# Design review: a minibinder against bacterial asparaginase

Target, a bacterial asparaginase: MLASVERSGVVEATHDGSVAAVRSNGTLVASDGEVHRQYLARSAAKPFQVKVAQSYGAALAPEQIAIGTASHGGQPIHLAYVKEMLAEVDLDERALRCPPGWPYVPSAKVRLTSVGHRRPKPLFHNCSGKHAAMLRACVAMGWPIETYLSPSHPLQEANREEFERMTGESAGVDAIDGCGIPVFSVSTAGLAKAYARLGSDQDYAQIWQAMHRYGALTSDWGAVPAAISQWADVAAKGGAEGLIGISTRSDLGIAIKSRDGSMRPLGPVVLASLEQLRLIPILTRQYGADRLSEPVWGGGGKVGSVLAEVMLT

Starting minibinder: DDDSDIYTKEDIAKLKRLFNEKRAAYPEDFEEFKDVDVNDLSLTKLLHAVHQAYVRHGKDPFTILE

The two are predicted to dock like this:
Amino acid sequence: MLASVERSGVVEATHDGSVAAVRSNGTLVASDGEVHRQYLARSAAKPFQVKVAQSYGAALAPEQIAIGTASHGGQPIHLAYVKEMLAEVDLDERALRCPPGWPYVPSAKVRLTSVGHRRPKPLFHNCSGKHAAMLRACVAMGWPIETYLSPSHPLQEANREEFERMTGESAGVDAIDGCGIPVFSVSTAGLAKAYARLGSDQDYAQIWQAMHRYGALTSDWGAVPAAISQWADVAAKGGAEGLIGISTRSDLGIAIKSRDGSMRPLGPVVLASLEQLRLIPILTRQYGADRLSEPVWGGGGKVGSVLAEVMLT
Amino acid sequence: DDDSDIYTKEDIAKLKRLFNEKRAAYPEDFEEFKDVDVNDLSLTKLLHAVHQAYVRHGKDPFTILE
Repeated sequence: MLASVERSGVVEATHDGSVAAVRSNGTLVASDGEVHRQYLARSAAKPFQVKVAQSYGAALAPEQIAIGTASHGGQPIHLAYVKEMLAEVDLDERALRCPPGWPYVPSAKVRLTSVGHRRPKPLFHNCSGKHAAMLRACVAMGWPIETYLSPSHPLQEANREEFERMTGESAGVDAIDGCGIPVFSVSTAGLAKAYARLGSDQDYAQIWQAMHRYGALTSDWGAVPAAISQWADVAAKGGAEGLIGISTRSDLGIAIKSRDGSMRPLGPVVLASLEQLRLIPILTRQYGADRLSEPVWGGGGKVGSVLAEVMLT
Repeated sequence: DDDSDIYTKEDIAKLKRLFNEKRAAYPEDFEEFKDVDVNDLSLTKLLHAVHQAYVRHGKDPFTILE
């Protein structure tokens, strides 16, 4: 059990799932739950997709790497960088094939409507940075920019191969992610291995450093990756359906999957996991705890919290 | 829509004012810009410099234009 939800001293709900801490060579250092169960990697695969794009000539600056790995909130700075990334290769937002959407951050949507936007657009999609990075690789390689979502497109074949290489697992299934590109299966242990390698592989140093240094650019301010990148020496990326990967520089990757797909337990479980792995001093919990806590509200006040129950062995 | 539709003229003026204020208050954080005229900065450079100033002081950078 990863977490319990407490309201006025009553356990109201529980979240099951798994945590794995793994070295780059695949050695399982610590775990809780079924770490070999398979799930779709969702946006936790973005660092590897950006690495592929960079390998094929995307020529991303560090801030653009951060935007490429981001599940961004559609804030003005995010959109400005996505537009810059496209313009630098003589494209504009019309090249983006991710679905039209509004920002998932409500204040970002309010702002866009206040300045005159009346319709959702691909530019506002939380994956538009990754799509811009992929398009830049397509331009550099002379690959078709109209069909880069296709599983048979050389970019997407390279994405599958790199993900299999980093996880050490077969990608297994032909599934379609929320942004329209192929998405692959992984276990919690496989994702943790890939994140250990993200932090130890010299070819990934640029990716890791951008994700760490610009963690507040890769997600909204209240999100777990933004919080832990400012507090610990890690690079992190969340994924839909209750996923997060955390990369250290000490040859250790951590992955967490909530079984029910809830994002709610991730902050408290990350805090407890980093603490049990001795990746943060116990006495600095106060600094990170406000950013990683998940309060339970009632009547306009705090009446409980989400409590981490994870026990790494 | 284009870059002008994301930011108003008032937004750009505010960002330039904040850039100059933060550079004057914390010149060591703005060393790469010490001789730069704010009007010569690209939009992404201006946005990122002000964003990072907020991050350095533990402030939510997405409140800059609220």

All structures and binding effects described here are predicted by computation; none comes from a laboratory measurement.

## Step 1: T44H + L65Q

Binder Thr44, in helix 2, rests against target Ala80, Tyr81 and Glu84 and hydrogen-bonds to that glutamate. Binder loop residue Leu65 only grazes target Arg111. The double mutation ranks far worse than the start, which remains the baseline.

His44 keeps the same neighbors but loses the hydrogen bond, while Gln65 makes fuller contact with Arg111. Losing the threonine hydroxyl is a plausible cause, though neither mutation is tested alone.

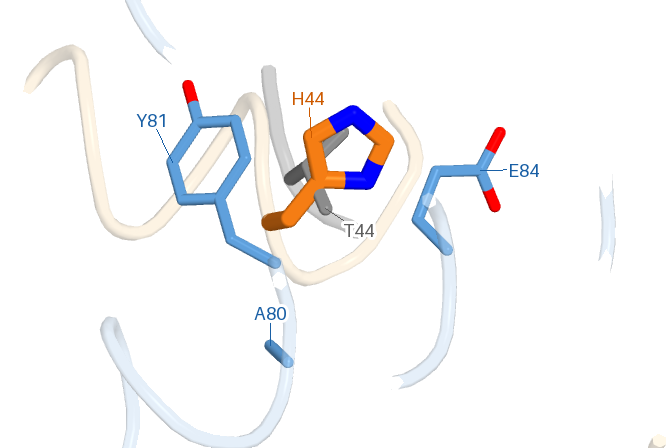
T44H beside target Ala80, Tyr81 and Glu84, with the old side chain gray, the new one orange and target residues blue. Each close-up shows one of several predicted models, with close polar atoms joined by dashes; the text goes by what most predictions agree on, which may be fewer bonds.

## Step 2: I6Y + T44M

Ile6, in the binder's N-terminal loop, lies against target Pro76, Leu79 and Lys83, while binder Thr44 bonds to target Glu84. Replacing both is predicted to weaken binding, and the baseline stands.

Tyr6 keeps those contacts, reaches target Leu112 and His117, and forms a backbone hydrogen bond with target Arg111. Met44 loses Glu84, and binder His48 parts from target Tyr81. The losses around position 44 may outweigh the tyrosine's added contacts.

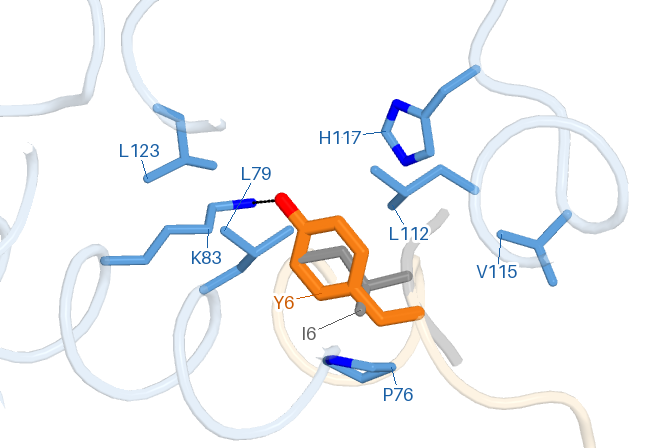
I6Y among target Pro76, Leu79, Lys83, Leu112 and His117.

## Step 3: G58Y + D60V

In the binder's C-terminal loop, Gly58 brushes target Trp221 and Asp60 sits against it. This variant is far inferior by the score and is dropped.

The model cannot place it reliably, so there are no new contacts to interpret. Glycine and aspartate both suit tight turns, and bulky or branched replacements may distort the loop.

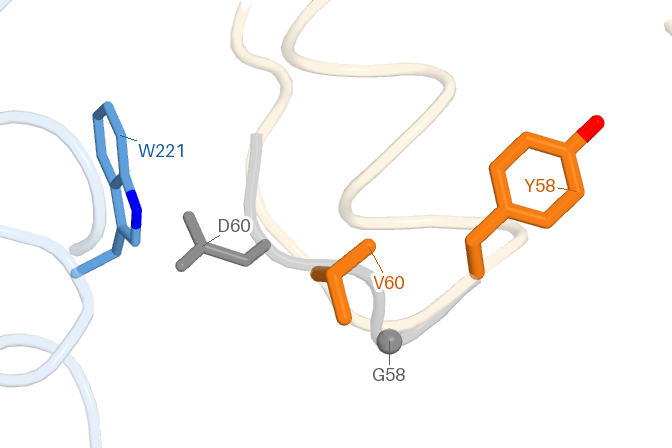
G58Y + D60V next to target Trp221.

## Step 4: D60N

Binder Asp60, against target Trp221, becomes its neutral amide counterpart. The ranking is essentially unchanged, and the baseline keeps aspartate.

Asn60 also lies on the tryptophan, suggesting that the negative charge is dispensable when the shape is preserved.

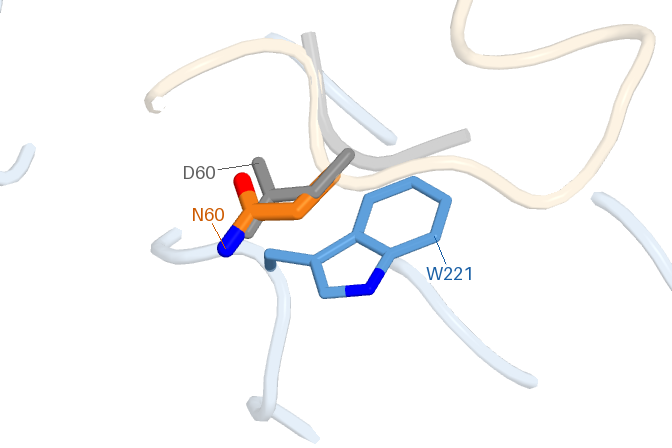
D60N alongside target Trp221.

## Step 5: Q52Y

Gln52, in binder helix 2, contacts target Tyr214. Tyrosine in its place ranks worse and is not kept.

Tyr52 finds no stable partner, and binder His48 loses target Tyr81. The rigid ring probably cannot settle where the flexible glutamine does, even with an aromatic neighbor available.

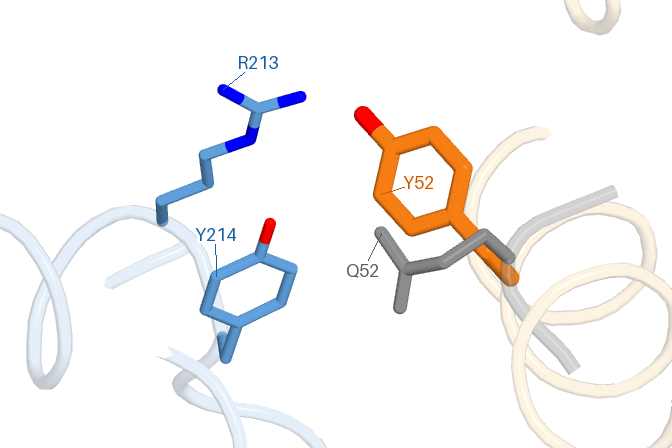
Q52Y near target Arg213 and Tyr214.

## Step 6: I6G

This mutation removes the binder side chain that covers target Pro76, Leu79 and Lys83. It is predicted to weaken binding greatly, so Ile6 stays.

Gly6 offers only a backbone hydrogen bond with target Arg111. The likely costs are lost hydrophobic burial and a more flexible loop.

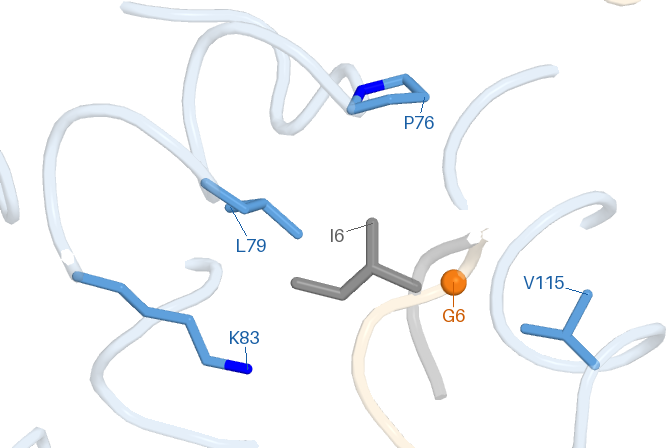
I6G facing target Pro76, Leu79 and Lys83.

## Step 7: D2W + H48Y

Binder loop residue Asp2 makes a backbone hydrogen bond with target Lys83. His48, in binder helix 2, touches target Glu63, Ile77, Tyr81 and Tyr214. The pair ranks about level with the baseline and is not adopted.

Trp2 has no lasting contact, and Tyr48 retains only Glu63 and Tyr214. The contacts do not explain why these losses cost so little.

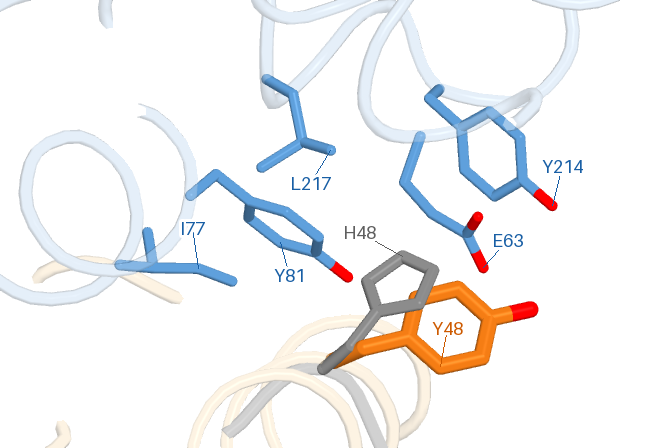
H48Y amid target Glu63, Ile77, Tyr81 and Tyr214.

## Step 8: D11G

Asp11, in binder helix 1, forms a salt bridge with target Arg111. The glycine variant is predicted to bind worse, leaving the baseline as it is.

Gly11 makes no steady contact with the target. The missing charge pair probably matters, and glycine may also destabilize the helix.

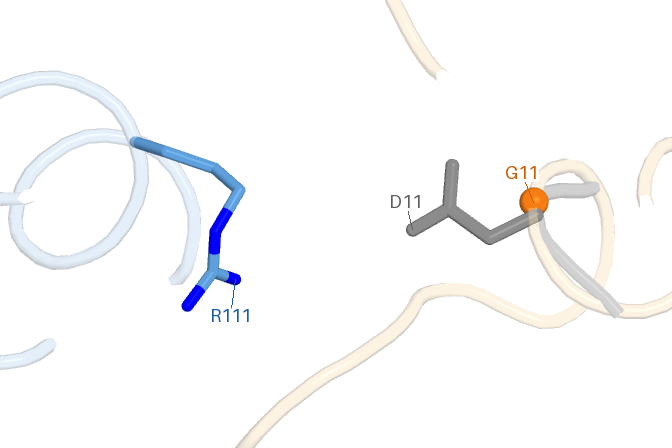
D11G opposite target Arg111.

## Step 9: D1L + D3F

At the binder's N-terminus, Asp1 has no consistent partner and Asp3 only skims target Lys83. Together the mutations are predicted to strengthen binding, and both enter the baseline.

Leu1 lies across target Lys83, Glu84 and Ala87, and Phe3 meets target Ala80 and Lys83. Alanine methyl groups and the carbon stems of charged side chains offer a nonpolar surface that these larger residues plausibly bury. The share due to each is unknown.

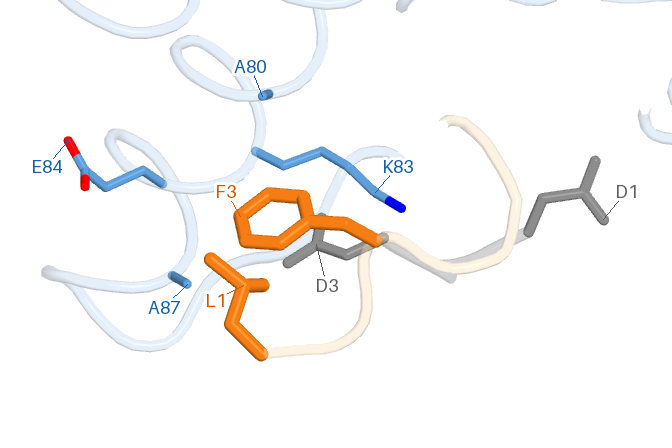
D1L + D3F by target Ala80, Lys83, Glu84 and Ala87, with the old binder overlaid on the new pose.

## Step 10: D5T + Q52Y

Binder loop residue Asp5 forms a salt bridge with target Lys83 and sits near the like-charged target Glu93. It also leans on target His117 and makes a backbone hydrogen bond with it. Binder Gln52 contacts target Tyr214. The combination ranks far worse and is set aside.

Thr5 keeps only the backbone bond, and Tyr52 just brushes target Arg213. Q52Y alone costs less on the earlier baseline, so losing the salt bridge probably adds a penalty that exceeds any relief from repulsion.

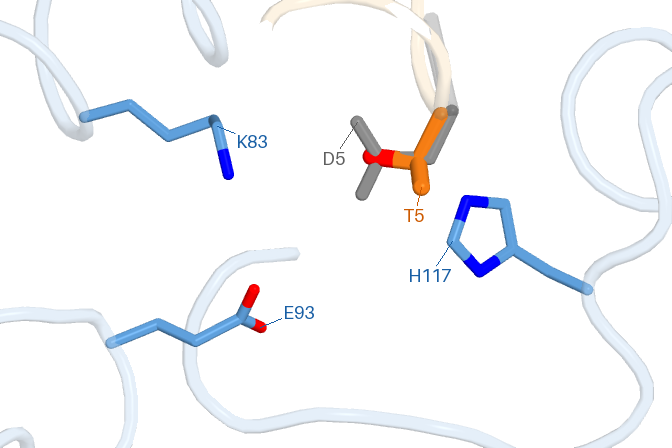
D5T with target Lys83, Glu93 and His117.

## Step 11: Y7R

Binder loop residue Tyr7 rests on target Pro76 and hydrogen-bonds to the backbone of target Ile77. With arginine here, the design is predicted to bind much worse, and tyrosine is retained.

Arg7 makes only glancing contact with target Val115, and binder Ile6 slips off target Pro76 and Lys83 toward Ala80. Despite some gains elsewhere, the ring on proline seems important for seating this loop.

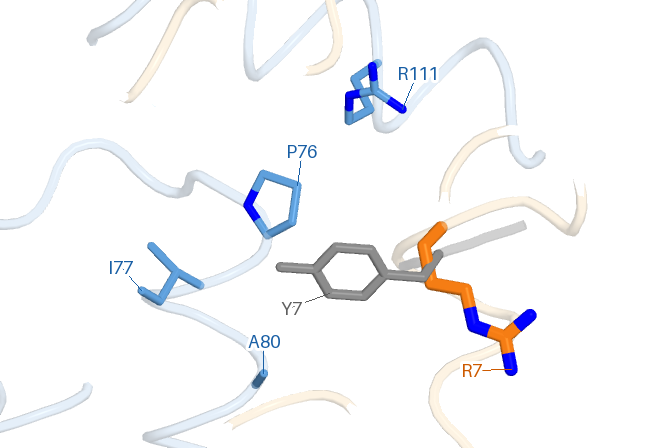
Y7R near target Pro76, Ile77, Ala80 and Arg111.

## Step 12: I6K

In this baseline, binder Ile6 covers target Pro76, Leu79 and Lys83 and has a backbone hydrogen bond with target Arg111. Lysine is far inferior by the score and is not carried forward.

Lys6 merely grazes target Arg111, Val115 and His117. Binder Leu1 loses target Ala87 and binder Asp2 its bond with Lys83, although binder Leu47 and Leu65 pick up Pro76. As with glycine, the likely problem is losing a hydrophobic anchor.

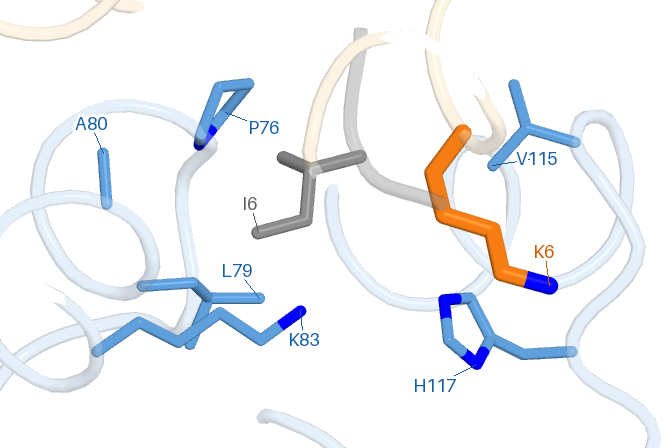
I6K among target Pro76, Leu79, Lys83, Val115 and His117.

## Step 13: H51N

His51, in binder helix 2, spans target Ile77 and Leu217. The mutation is predicted to weaken binding, so histidine remains.

Asn51 reaches only Ile77. Binder Val55 loses target Ala216, while binder His48 loses target Tyr81 and gains a hydrogen bond to target Glu63. Asparagine appears too small to fill the ring's space.

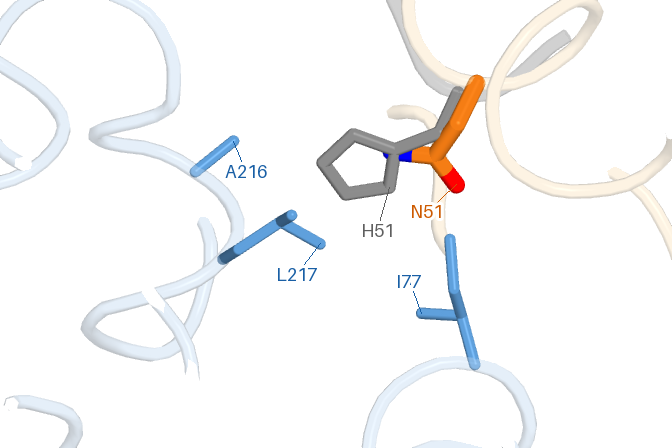
H51N beside target Ile77, Ala216 and Leu217.

## Step 14: S42K

Ser42, in the binder loop before helix 2, has no regular contact with the target. The lysine variant is superior by the score and becomes the baseline.

Lys42 forms a salt bridge with target Glu84. Target Glu63 also gains a salt bridge from binder Lys45 and a hydrogen bond from binder His48. The long, positive side chain likely helps by reaching an acidic patch beyond serine's range.

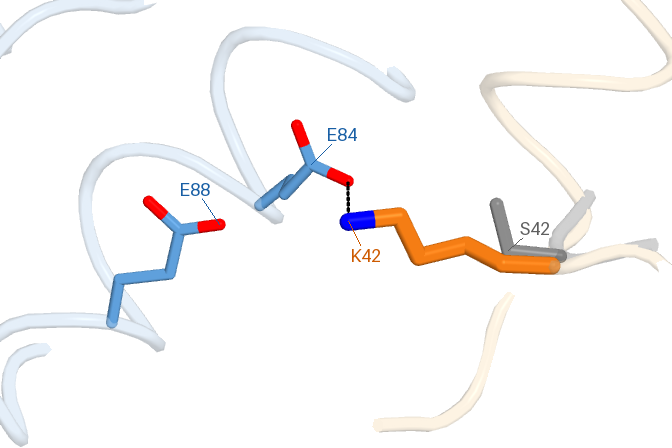
S42K facing target Glu84 and Glu88.

## Step 15: L47H

Leu47, in binder helix 2, sits against target Ile77. Histidine ranks better and joins the baseline.

His47 touches the same isoleucine. Binder Tyr7 gains target Ala80 and binder His48 gains Ile77, while their respective hydrogen bonds to the Ile77 backbone and target Glu63 disappear. Neighboring side chains may fit more closely, but the contacts give no clear explanation.

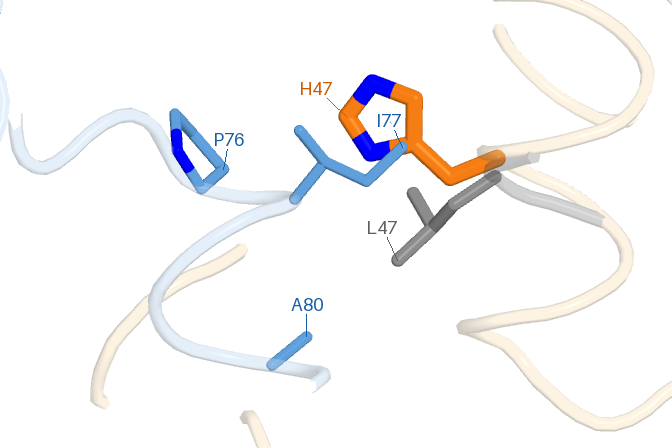
L47H next to target Pro76, Ile77 and Ala80.

## Step 16: K59I

Binder loop residue Lys59 makes marginal contact with target Trp221. Isoleucine leaves predicted binding about the same, and the baseline keeps lysine.

Ile59 is equally peripheral, so its added hydrophobicity probably buries little.

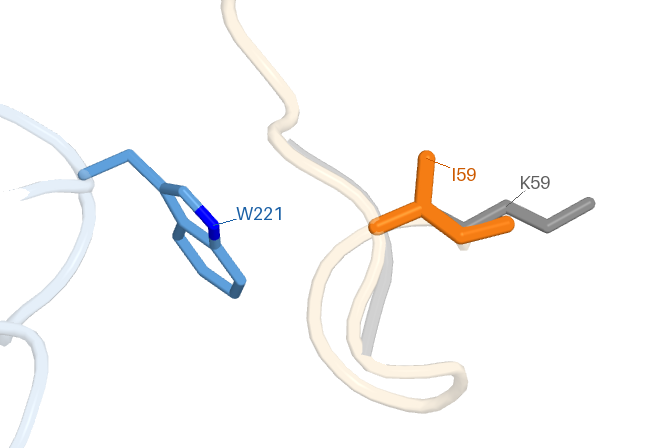
K59I near target Trp221.

## Step 17: F3K + P61F

Binder Phe3 lies on target Ala80 and Lys83, and Pro61, in the binder's C-terminal loop, rests on target Trp221. The pair ranks far worse and is discarded.

Lys3 disengages, binder Leu1 loses target Glu84 and Ala87, and binder Asp2 loses its bond with Lys83. Phe61 still meets Trp221. Loosening of the N-terminus is a likely cause, though removing proline's rigidity could contribute.

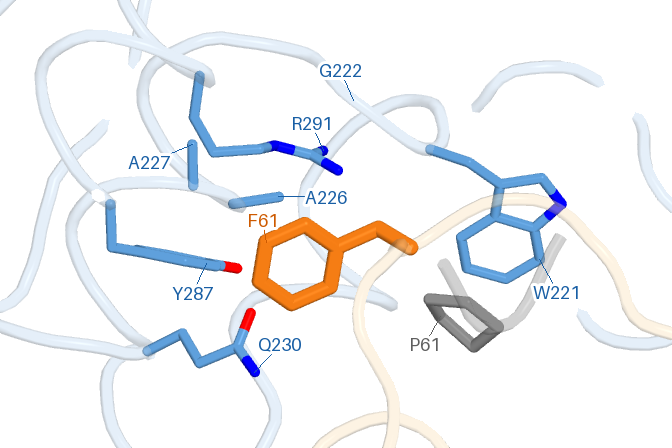
P61F by target Trp221, Gln230 and Tyr287, with the old binder overlaid on the new pose.

## The best design and what the target favors

The best design carries D1L + D3F + S42K + L47H. It ranks far better than the start, and its interface is predicted with confidence.

Final sequence: LDFSDIYTKEDIAKLKRLFNEKRAAYPEDFEEFKDVDVNDLKLTKLHHAVHQAYVRHGKDPFTILE

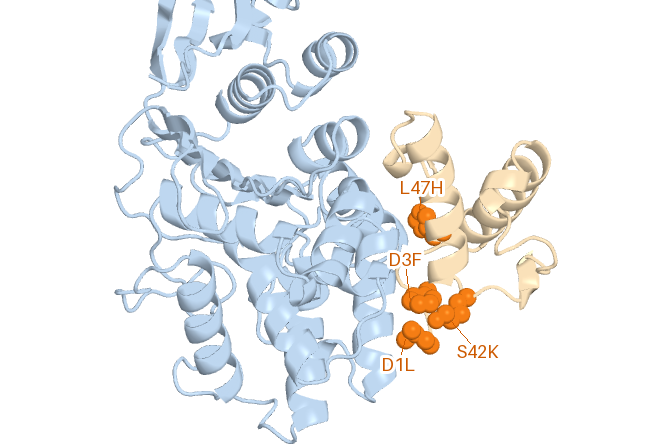
The final complex, with the target pale blue, the binder pale orange and side chains that differ from the start as orange spheres.

The predictions favor nonpolar cover along the target helix from Pro76 to Ala87. Binder Ile6 and Tyr7 have the clearest support as anchors, and Leu1 with Phe3 extends the covered surface. In binder helix 2, they favor histidine at 47 and 51 against target Ile77, and glutamine over tyrosine at 52. A small hydrogen-bonding residue appears best at 44, although that evidence comes only from paired mutations.

Around this core, the predictions favor complementary charges: binder Asp11 with target Arg111, binder Lys42 with target Glu84 and, less certainly, binder Asp5 with target Lys83. Near target Trp221, the binder tolerates Ile59 or Asn60 without benefit.

The changes to avoid, on these predictions, are glycine or lysine at binder position 6, arginine at 7, glycine at 11 and asparagine at 51, along with the pairs G58Y + D60V and F3K + P61F. Added bulk does not suffice: the favored side chains reach a suitable target surface while leaving the hydrophobic anchors and salt bridges in place.